# Side-chain replacements in an antibody Fv against an IS200/IS605 family transposase

The surface covered by the binder consisted mostly of loops, with lysines and arginines among aromatic side chains, and included the acidic end of the chain. It belonged to an IS200/IS605 family transposase from Oscillatoriophycideae.

Target sequence: MARSLRAFAHSFCSIQIHMVFVTKYRHPVLTEQIESDLIELCRSICAKNRSYLIEAKADLEMKDHLHLLIDLAPDVAVSKIANTMKTVTSREIRKRYGAELKPYYWKPVFWKRGYCAVSGGGASLEVIKSYIQSQGKDD

Starting antibody Fv: VH: QVQLVQSGAEVKKPGSSVKVSCKASGYTFTNYVMHWVRQAPGQGLEWIGVIDPEDDAPAYNQKFKGRATITADKSTSTAYMELSSLRSEDTAVYYCARALGRYWDTLYAMGVWGQGTLVTVSS VL: QIQLTQSPSSLSASVGDRVTITCSASSSVNYMYWYQQKPGKAPKAWIYKTDKLVSGVPSRFSGSGSGTDYTLTISSLQPEDFATYYCQQYDPPSVTFGGGTKVEIK

Modelled complex:
Amino acid sequence: MARSLRAFAHSFCSIQIHMVFVTKYRHPVLTEQIESDLIELCRSICAKNRSYLIEAKADLEMKDHLHLLIDLAPDVAVSKIANTMKTVTSREIRKRYGAELKPYYWKPVFWKRGYCAVSGGGASLEVIKSYIQSQGKDD
Amino acid sequence: QVQLVQSGAEVKKPGSSVKVSCKASGYTFTNYVMHWVRQAPGQGLEWIGVIDPEDDAPAYNQKFKGRATITADKSTSTAYMELSSLRSEDTAVYYCARALGRYWDTLYAMGVWGQGTLVTVSS
Amino acid sequence: QIQLTQSPSSLSASVGDRVTITCSASSSVNYMYWYQQKPGKAPKAWIYKTDKLVSGVPSRFSGSGSGTDYTLTISSLQPEDFATYYCQQYDPPSVTFGGGTKVEIK
Repeated sequence: MARSLRAFAHSFCSIQIHMVFVTKYRHPVLTEQIESDLIELCRSICAKNRSYLIEAKADLEMKDHLHLLIDLAPDVAVSKIANTMKTVTSREIRKRYGAELKPYYWKPVFWKRGYCAVSGGGASLEVIKSYIQSQGKDD
Repeated sequence: QVQLVQSGAEVKKPGSSVKVSCKASGYTFTNYVMHWVRQAPGQGLEWIGVIDPEDDAPAYNQKFKGRATITADKSTSTAYMELSSLRSEDTAVYYCARALGRYWDTLYAMGVWGQGTLVTVSS
Repeated sequence: QIQLTQSPSSLSASVGDRVTITCSASSSVNYMYWYQQKPGKAPKAWIYKTDKLVSGVPSRFSGSGSGTDYTLTISSLQPEDFATYYCQQYDPPSVTFGGGTKVEIK
């Protein structure tokens, strides 16, 4: 079923948010297996927040950021769902892949602080690309 | 101007401790990891450890585990390295060095160095 | 832990000479880093990620290598290049340095 509009109490909504999380230090740790687990976790979090994960994809070349496209319920704050996703995925991935992550992180961390979130549309991809490129610019 | 200014030279007795400070300026302190490296007279470079000031998470060369303590104070943009149970072979110039960049490929390149702190351990 | 062996430990050369310094790792590493140090001064980052020059480093310097064997080359030695050069690698979470190569005036 296309996700053009969904019913919420007194309205029909499609509020699409592009979101990006970047790994701490941009370590290339987003393997296919970790990507698969991240997608499942993010899908579950969306469902618990009456939202839909339309698409999720780790960058397979650099393996250092996760793109999400979310159809967000109108009463869910973008910052709330982003923070929940980062907290839950960081905890679960570090739990499941501790040995694999040990060479990269000497501390309990997975994601860089912050995120990018932009409302949907073609122009949003350029904003996201600029954000990813700016994360970790040298001073 | 990015600068790292270290505390002054120290003369210490065996068995004591030393704490060297490294005051950072000209950049956002929490954005870059800080390394500590020492150099004995006439000798090469030896890595002591690193800290990420964002979350106070150090890592150490195994040789110094149990003796070295690396910390950072975000409010003063100052990193510290303390070495305990000093021996004569700990006589060296101690350097702090900020990472060249924020990413993994430059995280362990030491781009900006302090002036060094001579620690002399003698009876 | 990975050990780095630099060769030679010292060398004498004249201005204008081509100078090559090698750094051999006890096991494969992804990248090599290089530092220049003059007497009484802190080291300076010189080459990072094997072959990238730090800003301000003259183009006569180059780095190359892969696996266990890496080099720093000075194409035409200048008076300001007489110094000690250190290689360095990262083997998570540890950092190790080579023993240094002193470049002296012949």

All structures and binding effects described here were predicted by computation, and none was measured in a laboratory. Binder residues are marked HC (heavy chain) or LC (light chain), and unmarked residues belong to the target. Numbering runs sequentially along each chain. Each step began from the best design so far, called the reference.

## Step 1: valine in place of HC Tyr32, asparagine in place of HC Arg98, phenylalanine in place of HC Tyr103

HC Tyr32, in CDR-H1, lay against Asp138 and Asp139. In CDR-H3, HC Arg98 grazed Asp139, while HC Tyr103 contacted Arg26, Gln135 and Gly136.

The variant was predicted to bind worse and was dropped. Its placement on the target was uncertain, and no single replacement could be blamed.

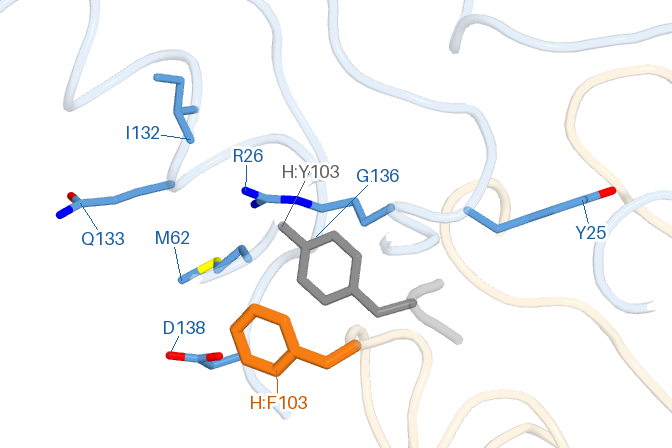
Phenylalanine (orange) in place of HC Tyr103 (gray), with target residues in blue, including Tyr25, Arg26 and Gly136. Here and below, any dashes link polar atoms that lie close in one sampled model; the text follows the consensus of the predictions, so the two can differ.

## Step 2: glycine in place of HC Tyr32

Besides resting on the terminal aspartates, this tyrosine hydrogen-bonded to the Asp139 backbone.

Predicted binding was about the same, so the reference stayed. Glycine made no lasting contact, and HC Asp52 lost its salt bridge to Lys107. Apparently neither the ring nor that bridge was essential.

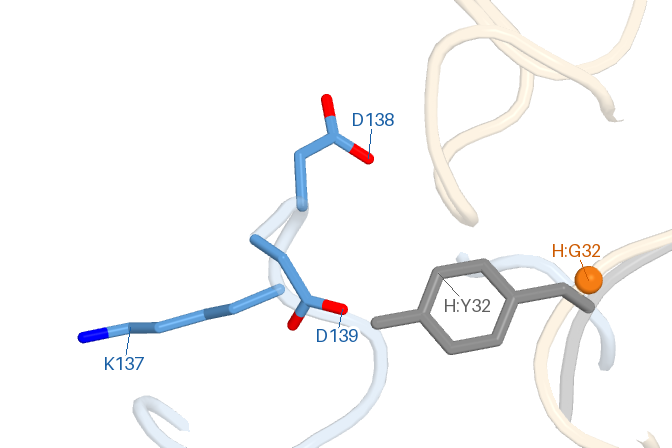
Glycine in place of HC Tyr32, beside Lys137, Asp138 and Asp139.

## Step 3: phenylalanine in place of HC Tyr32

This replacement kept the ring but removed the hydroxyl available for bonding to Asp139.

The predicted effect was neutral, and tyrosine remained. Phenylalanine only brushed Asp138 and Asp139, again suggesting that this contact contributed little.

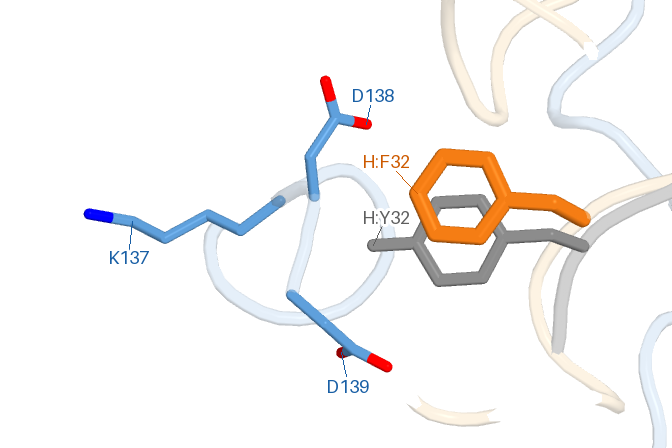
Phenylalanine in place of HC Tyr32, near Lys137, Asp138 and Asp139.

## Step 4: threonine in place of HC Ala57, asparagine in place of HC Gly101, histidine in place of LC Pro92

HC Ala57, in CDR-H2, touched Lys107 and hydrogen-bonded through its backbone to Trp106. HC Gly101, in CDR-H3, skimmed Asp138, and LC Pro92, in CDR-L3, rested on Pro103.

The predicted effect was negative, and the set was discarded. All three side chains had grown, but without a reliable bound model, crowding remained only a guess.

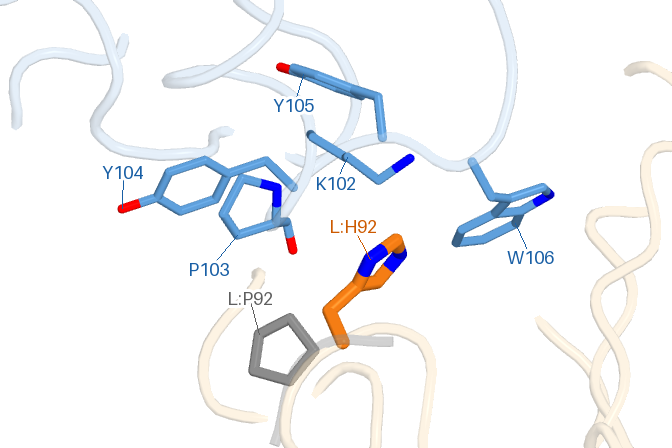
Histidine in place of LC Pro92, alongside the target stretch from Lys102 to Trp106.

## Step 5: glycine in place of HC Asp52

This CDR-H2 aspartate formed salt bridges with Lys24 and Lys107, and both touched and hydrogen-bonded to Tyr25.

With glycine, the Fv was predicted to bind far more weakly, so aspartate stayed. No dependable binding arrangement emerged, plausibly because one carboxylate had tied separate target loops to the binder.

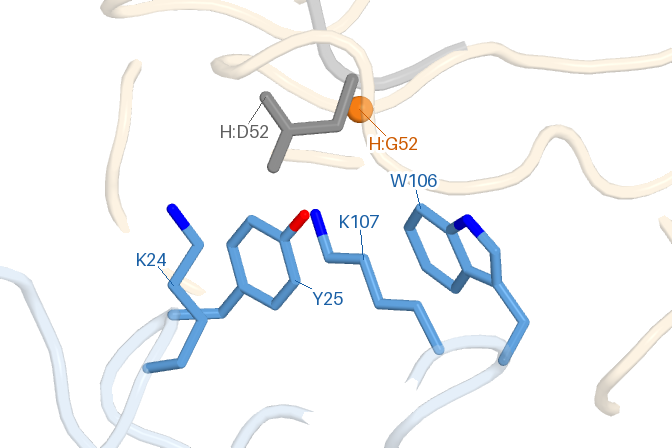
Glycine in place of HC Asp52, overlaid on the reference pose with Lys24, Tyr25 and Lys107.

## Step 6: tryptophan in place of HC Asp55, aspartate in place of HC Arg102, glutamate in place of HC Tyr103

HC Asp55, in CDR-H2, paired with Lys107. HC Arg102, in CDR-H3, sat near the similarly charged Lys112 and bonded through its backbone to Asp138. HC Tyr103 lay against Arg26, Gln135 and Gly136.

The predicted effect was strongly negative, and the reference stood. The complex could not be modelled with confidence. Losing a salt bridge or aromatic packing may have mattered, but the causes were inseparable.

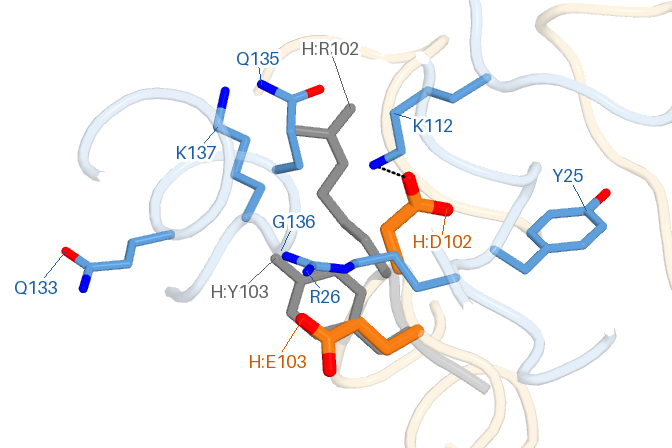
Glutamate in place of HC Tyr103 and aspartate in place of HC Arg102, near Arg26, Lys112 and Gly136.

## Step 7: tryptophan in place of HC Asp52

A large aromatic side chain replaced the acid that engaged Lys24, Tyr25 and Lys107.

This variant was predicted to bind far worse and was rejected, with no trustworthy placement. Since both a tiny and a bulky residue fared badly, the missing carboxylate was the likely common cause.

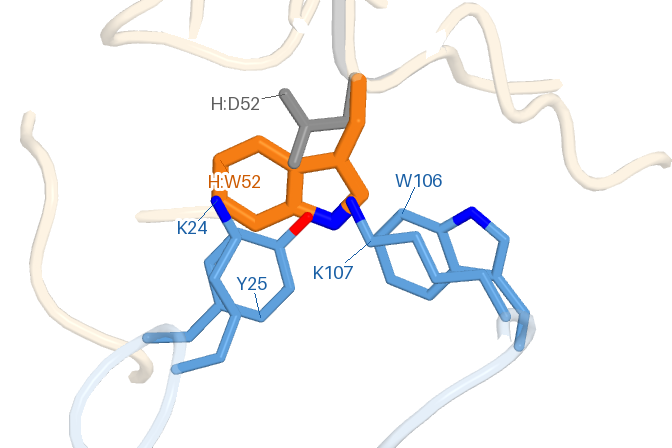
Tryptophan in place of HC Asp52, overlaid on the reference pose with Lys24, Tyr25 and Lys107.

## Step 8: leucine in place of LC Met32

This CDR-L1 methionine had no consistent contact with the target.

Predicted binding hardly moved, and methionine was retained. Leucine also stayed out of contact, as might be expected of a conservative exchange outside the interface.

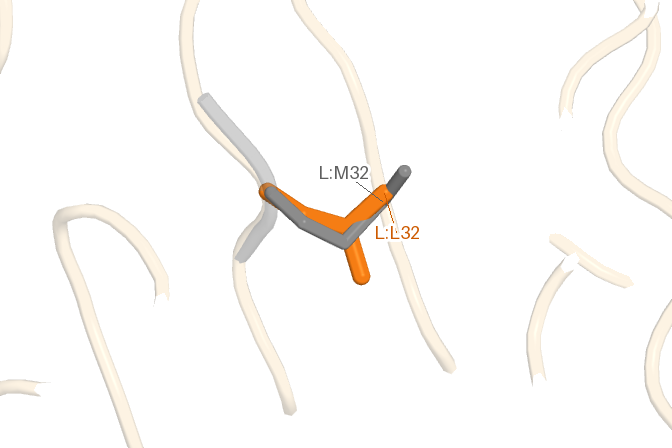
Leucine in place of LC Met32, with no target residue near enough to show.

## Step 9: glutamine in place of HC Arg102, tyrosine in place of HC Trp104, glycine in place of HC Ala109

All three lay in CDR-H3. HC Arg102 neighboured Lys112, and HC Ala109 made no stable contact. HC Trp104 covered Arg26, His27 and Pro28 and hydrogen-bonded to the backbones of Tyr25 and Arg26.

Together they had a neutral predicted effect and were not kept. Glutamine lightly touched Tyr25, Lys112, Lys137 and Asp138, while glycine remained unengaged. Tyrosine preserved the Tyr25 bond and the contacts with His27 and Pro28. The HC Thr28 backbone gained a bond to Asp139.

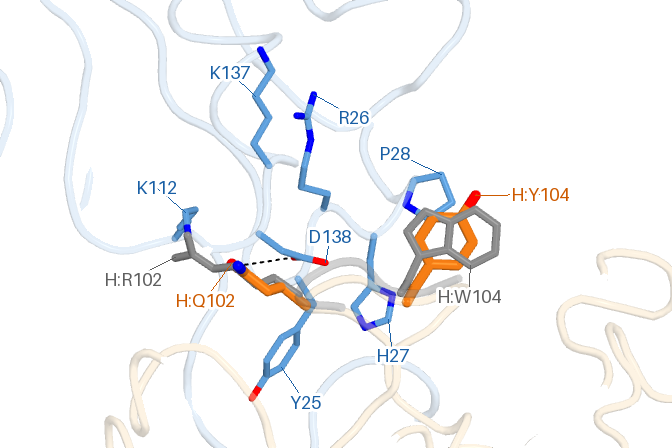
Tyrosine in place of HC Trp104 and glutamine in place of HC Arg102, near Tyr25, His27, Pro28 and Lys112.

## Step 10: glycine in place of HC Arg102

This replacement removed the positive charge beside Lys112, at a position whose backbone bonded to Asp138.

The variant was predicted to bind about as well, leaving the reference unchanged. Glycine just reached Tyr25 and Gly136. Either the repulsion was mild, or lost contacts offset its relief.

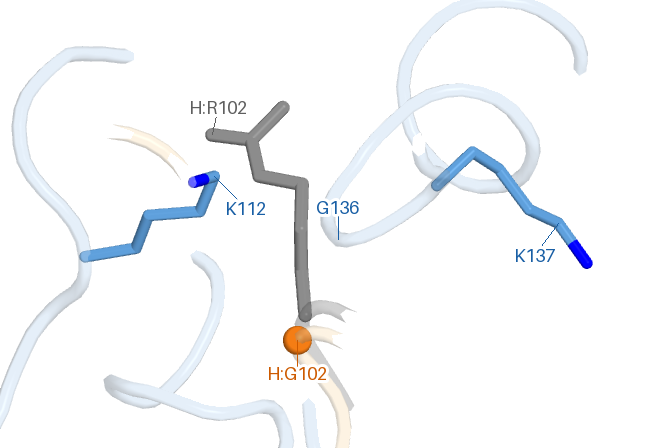
Glycine in place of HC Arg102, near Lys112, Gly136 and Lys137.

## Step 11: glutamate in place of HC Asp55

The aspartate lay against Lys107 in a salt bridge. Glutamate kept the charge and added one methylene group.

The Fv was predicted to bind more tightly and became the reference. HC Glu55 formed salt bridges with Lys24 and Arg113 and bonded through its backbone to Lys107. The HC Glu54 backbone gained a bond to Arg113, although HC Asp52 lost its Lys107 bridge. Longer reach probably placed the charge better among these basic residues.

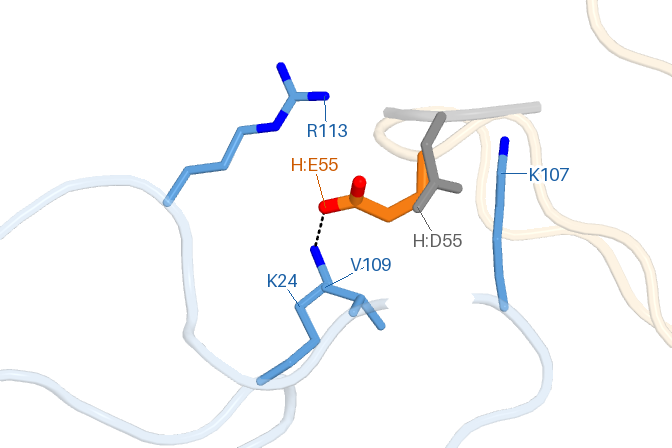
Glutamate in place of HC Asp55, with Lys24, Lys107, Val109 and Arg113.

## Step 12: histidine in place of HC Tyr103

In the new reference, this tyrosine contacted and hydrogen-bonded to both Arg26 and Gly136.

The predicted effect was negligible, and histidine was not adopted. It kept the packing without the hydrogen bonds, while HC Leu107 and HC Tyr108 gained contact with Trp106, perhaps compensating.

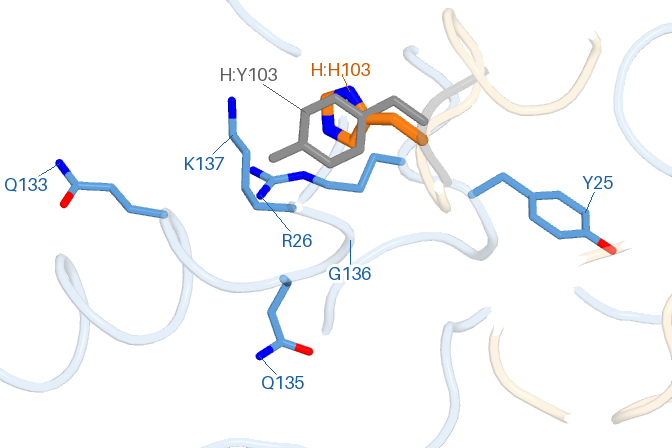
Histidine in place of HC Tyr103, near Tyr25, Arg26 and Gly136.

## Step 13: aspartate in place of HC Trp104

The tryptophan rested on His27 and Pro28 and shared a backbone-to-backbone hydrogen bond with Tyr25.

The predicted effect was positive, and aspartate joined the reference. It kept the Tyr25 bond and hydrogen-bonded to His27. Elsewhere, HC Glu55 met Val109 and HC Leu107 met Trp106, while HC Tyr32 and HC Tyr103 lost their bonds to Asp139 and Gly136, respectively. A small acid may have suited this basic loop better than an aromatic ring.

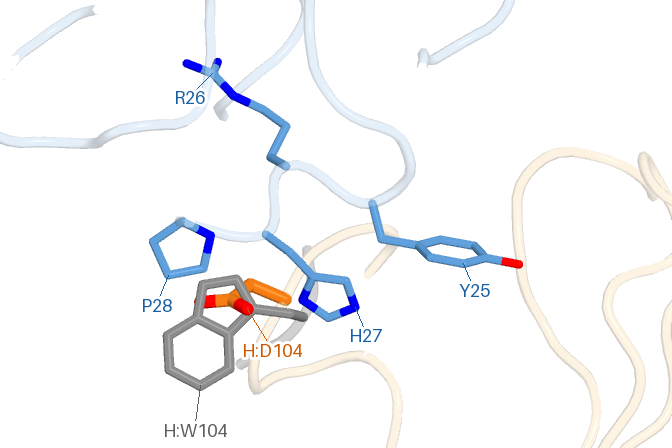
Aspartate in place of HC Trp104, beside Tyr25, Arg26, His27 and Pro28.

## Step 14: isoleucine in place of HC Tyr103, phenylalanine in place of HC Tyr108, tyrosine in place of LC Pro92

HC Tyr103 now touched Tyr25, Arg26, Lys112 and Gln135 through Lys137. HC Tyr108, in CDR-H3, lay against Trp106, and LC Pro92 against Pro103.

The combination was predicted to bind better and was carried forward. Isoleucine retained contact with Tyr25, Arg26 and Gly136. Both new aromatic residues met Trp106, as did HC Val33, while HC Leu107 left it. HC Tyr32 regained its Asp139 bond. Fuller enclosure of Trp106 was a plausible explanation, though no replacement was tested alone.

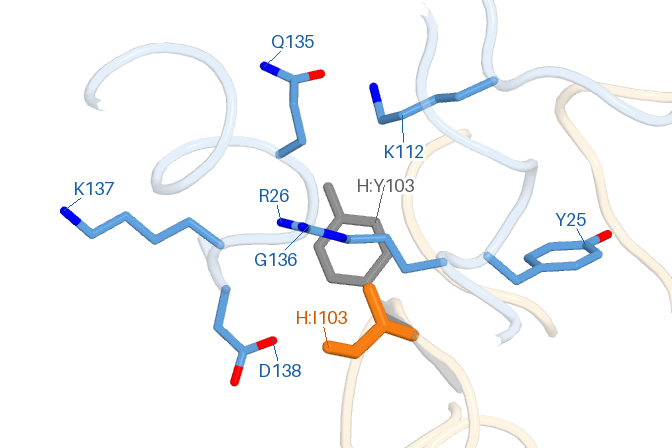
Isoleucine in place of HC Tyr103, near Tyr25, Arg26 and Gly136.

## Step 15: glutamate in place of HC Tyr32, tyrosine in place of HC Arg102, leucine in place of HC Phe108

HC Tyr32 bonded to Asp139, HC Arg102 touched Gly136 and bonded to the Lys137 backbone, and HC Phe108 leaned on Trp106.

Predicted to bind far more weakly, this variant was set aside. It yielded no credible bound structure, so repulsion from the acidic tail and poorer packing around Trp106 remained conjectures.

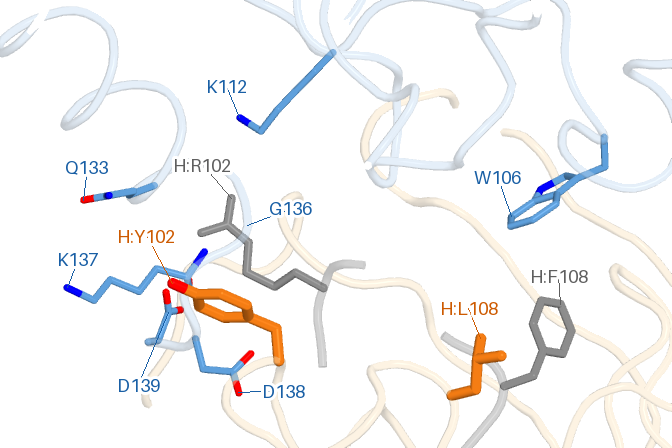
Tyrosine in place of HC Arg102 and leucine in place of HC Phe108, overlaid on the reference pose with Trp106, Lys112 and Gly136.

## Step 16: serine in place of HC Gly101

This glycine made only glancing contact with Asp138.

With serine, the Fv was predicted to bind worse, so glycine stayed. Serine found no stable partner, though HC Arg102 gained a bond to the Ser134 backbone. The contacts did not explain the decline; the loop may have needed glycine's flexibility.

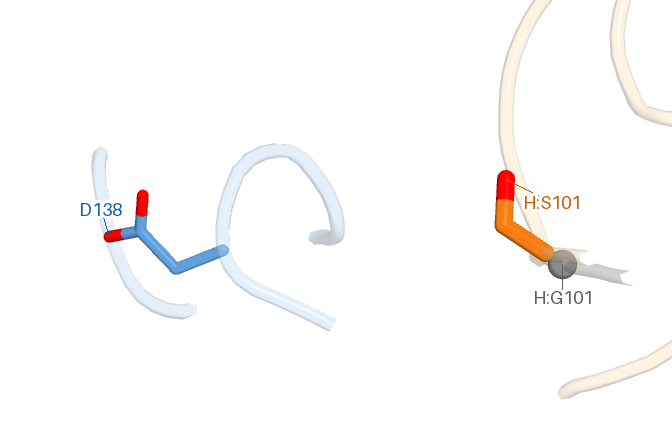
Serine in place of HC Gly101, with Asp138.

## The resulting design

The best design came from step 14. It carried HC Glu55, HC Ile103, HC Asp104, HC Phe108 and LC Tyr92, and was predicted to bind far better than the starting Fv, with moderate confidence in the modelled interface.

Final sequence: VH: QVQLVQSGAEVKKPGSSVKVSCKASGYTFTNYVMHWVRQAPGQGLEWIGVIDPEEDAPAYNQKFKGRATITADKSTSTAYMELSSLRSEDTAVYYCARALGRIDDTLFAMGVWGQGTLVTVSS VL: QIQLTQSPSSLSASVGDRVTITCSASSSVNYMYWYQQKPGKAPKAWIYKTDKLVSGVPSRFSGSGSGTDYTLTISSLQPEDFATYYCQQYDYPSVTFGGGTKVEIK

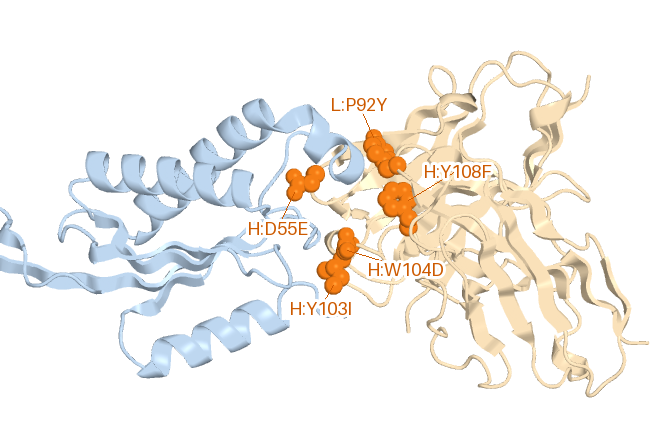
The final complex, with the target pale blue, the binder pale orange and side chains that differ from the start as orange spheres.

## What the predictions favored

The predictions favored an acidic CDR-H2 facing Lys24 and Arg113. Aspartate at HC position 52 was the clearest requirement, and glutamate served better than aspartate at HC position 55. HC Glu54 joined this network but was never varied. Beside His27, aspartate was preferred to tryptophan at HC position 104. Aromatic residues at HC position 108 and LC position 92 around Trp106, together with isoleucine at HC position 103, were favored as a group.

HC positions 32 and 102 each tolerated glycine, so their side chains appeared secondary. The predictions argued against removing the HC Asp52 carboxylate or adding a side chain at HC Gly101. Acids at HC positions 32, 102 and 103 appeared only in combinations predicted to bind far worse, which suggested caution with negative charge near the target's acidic tail.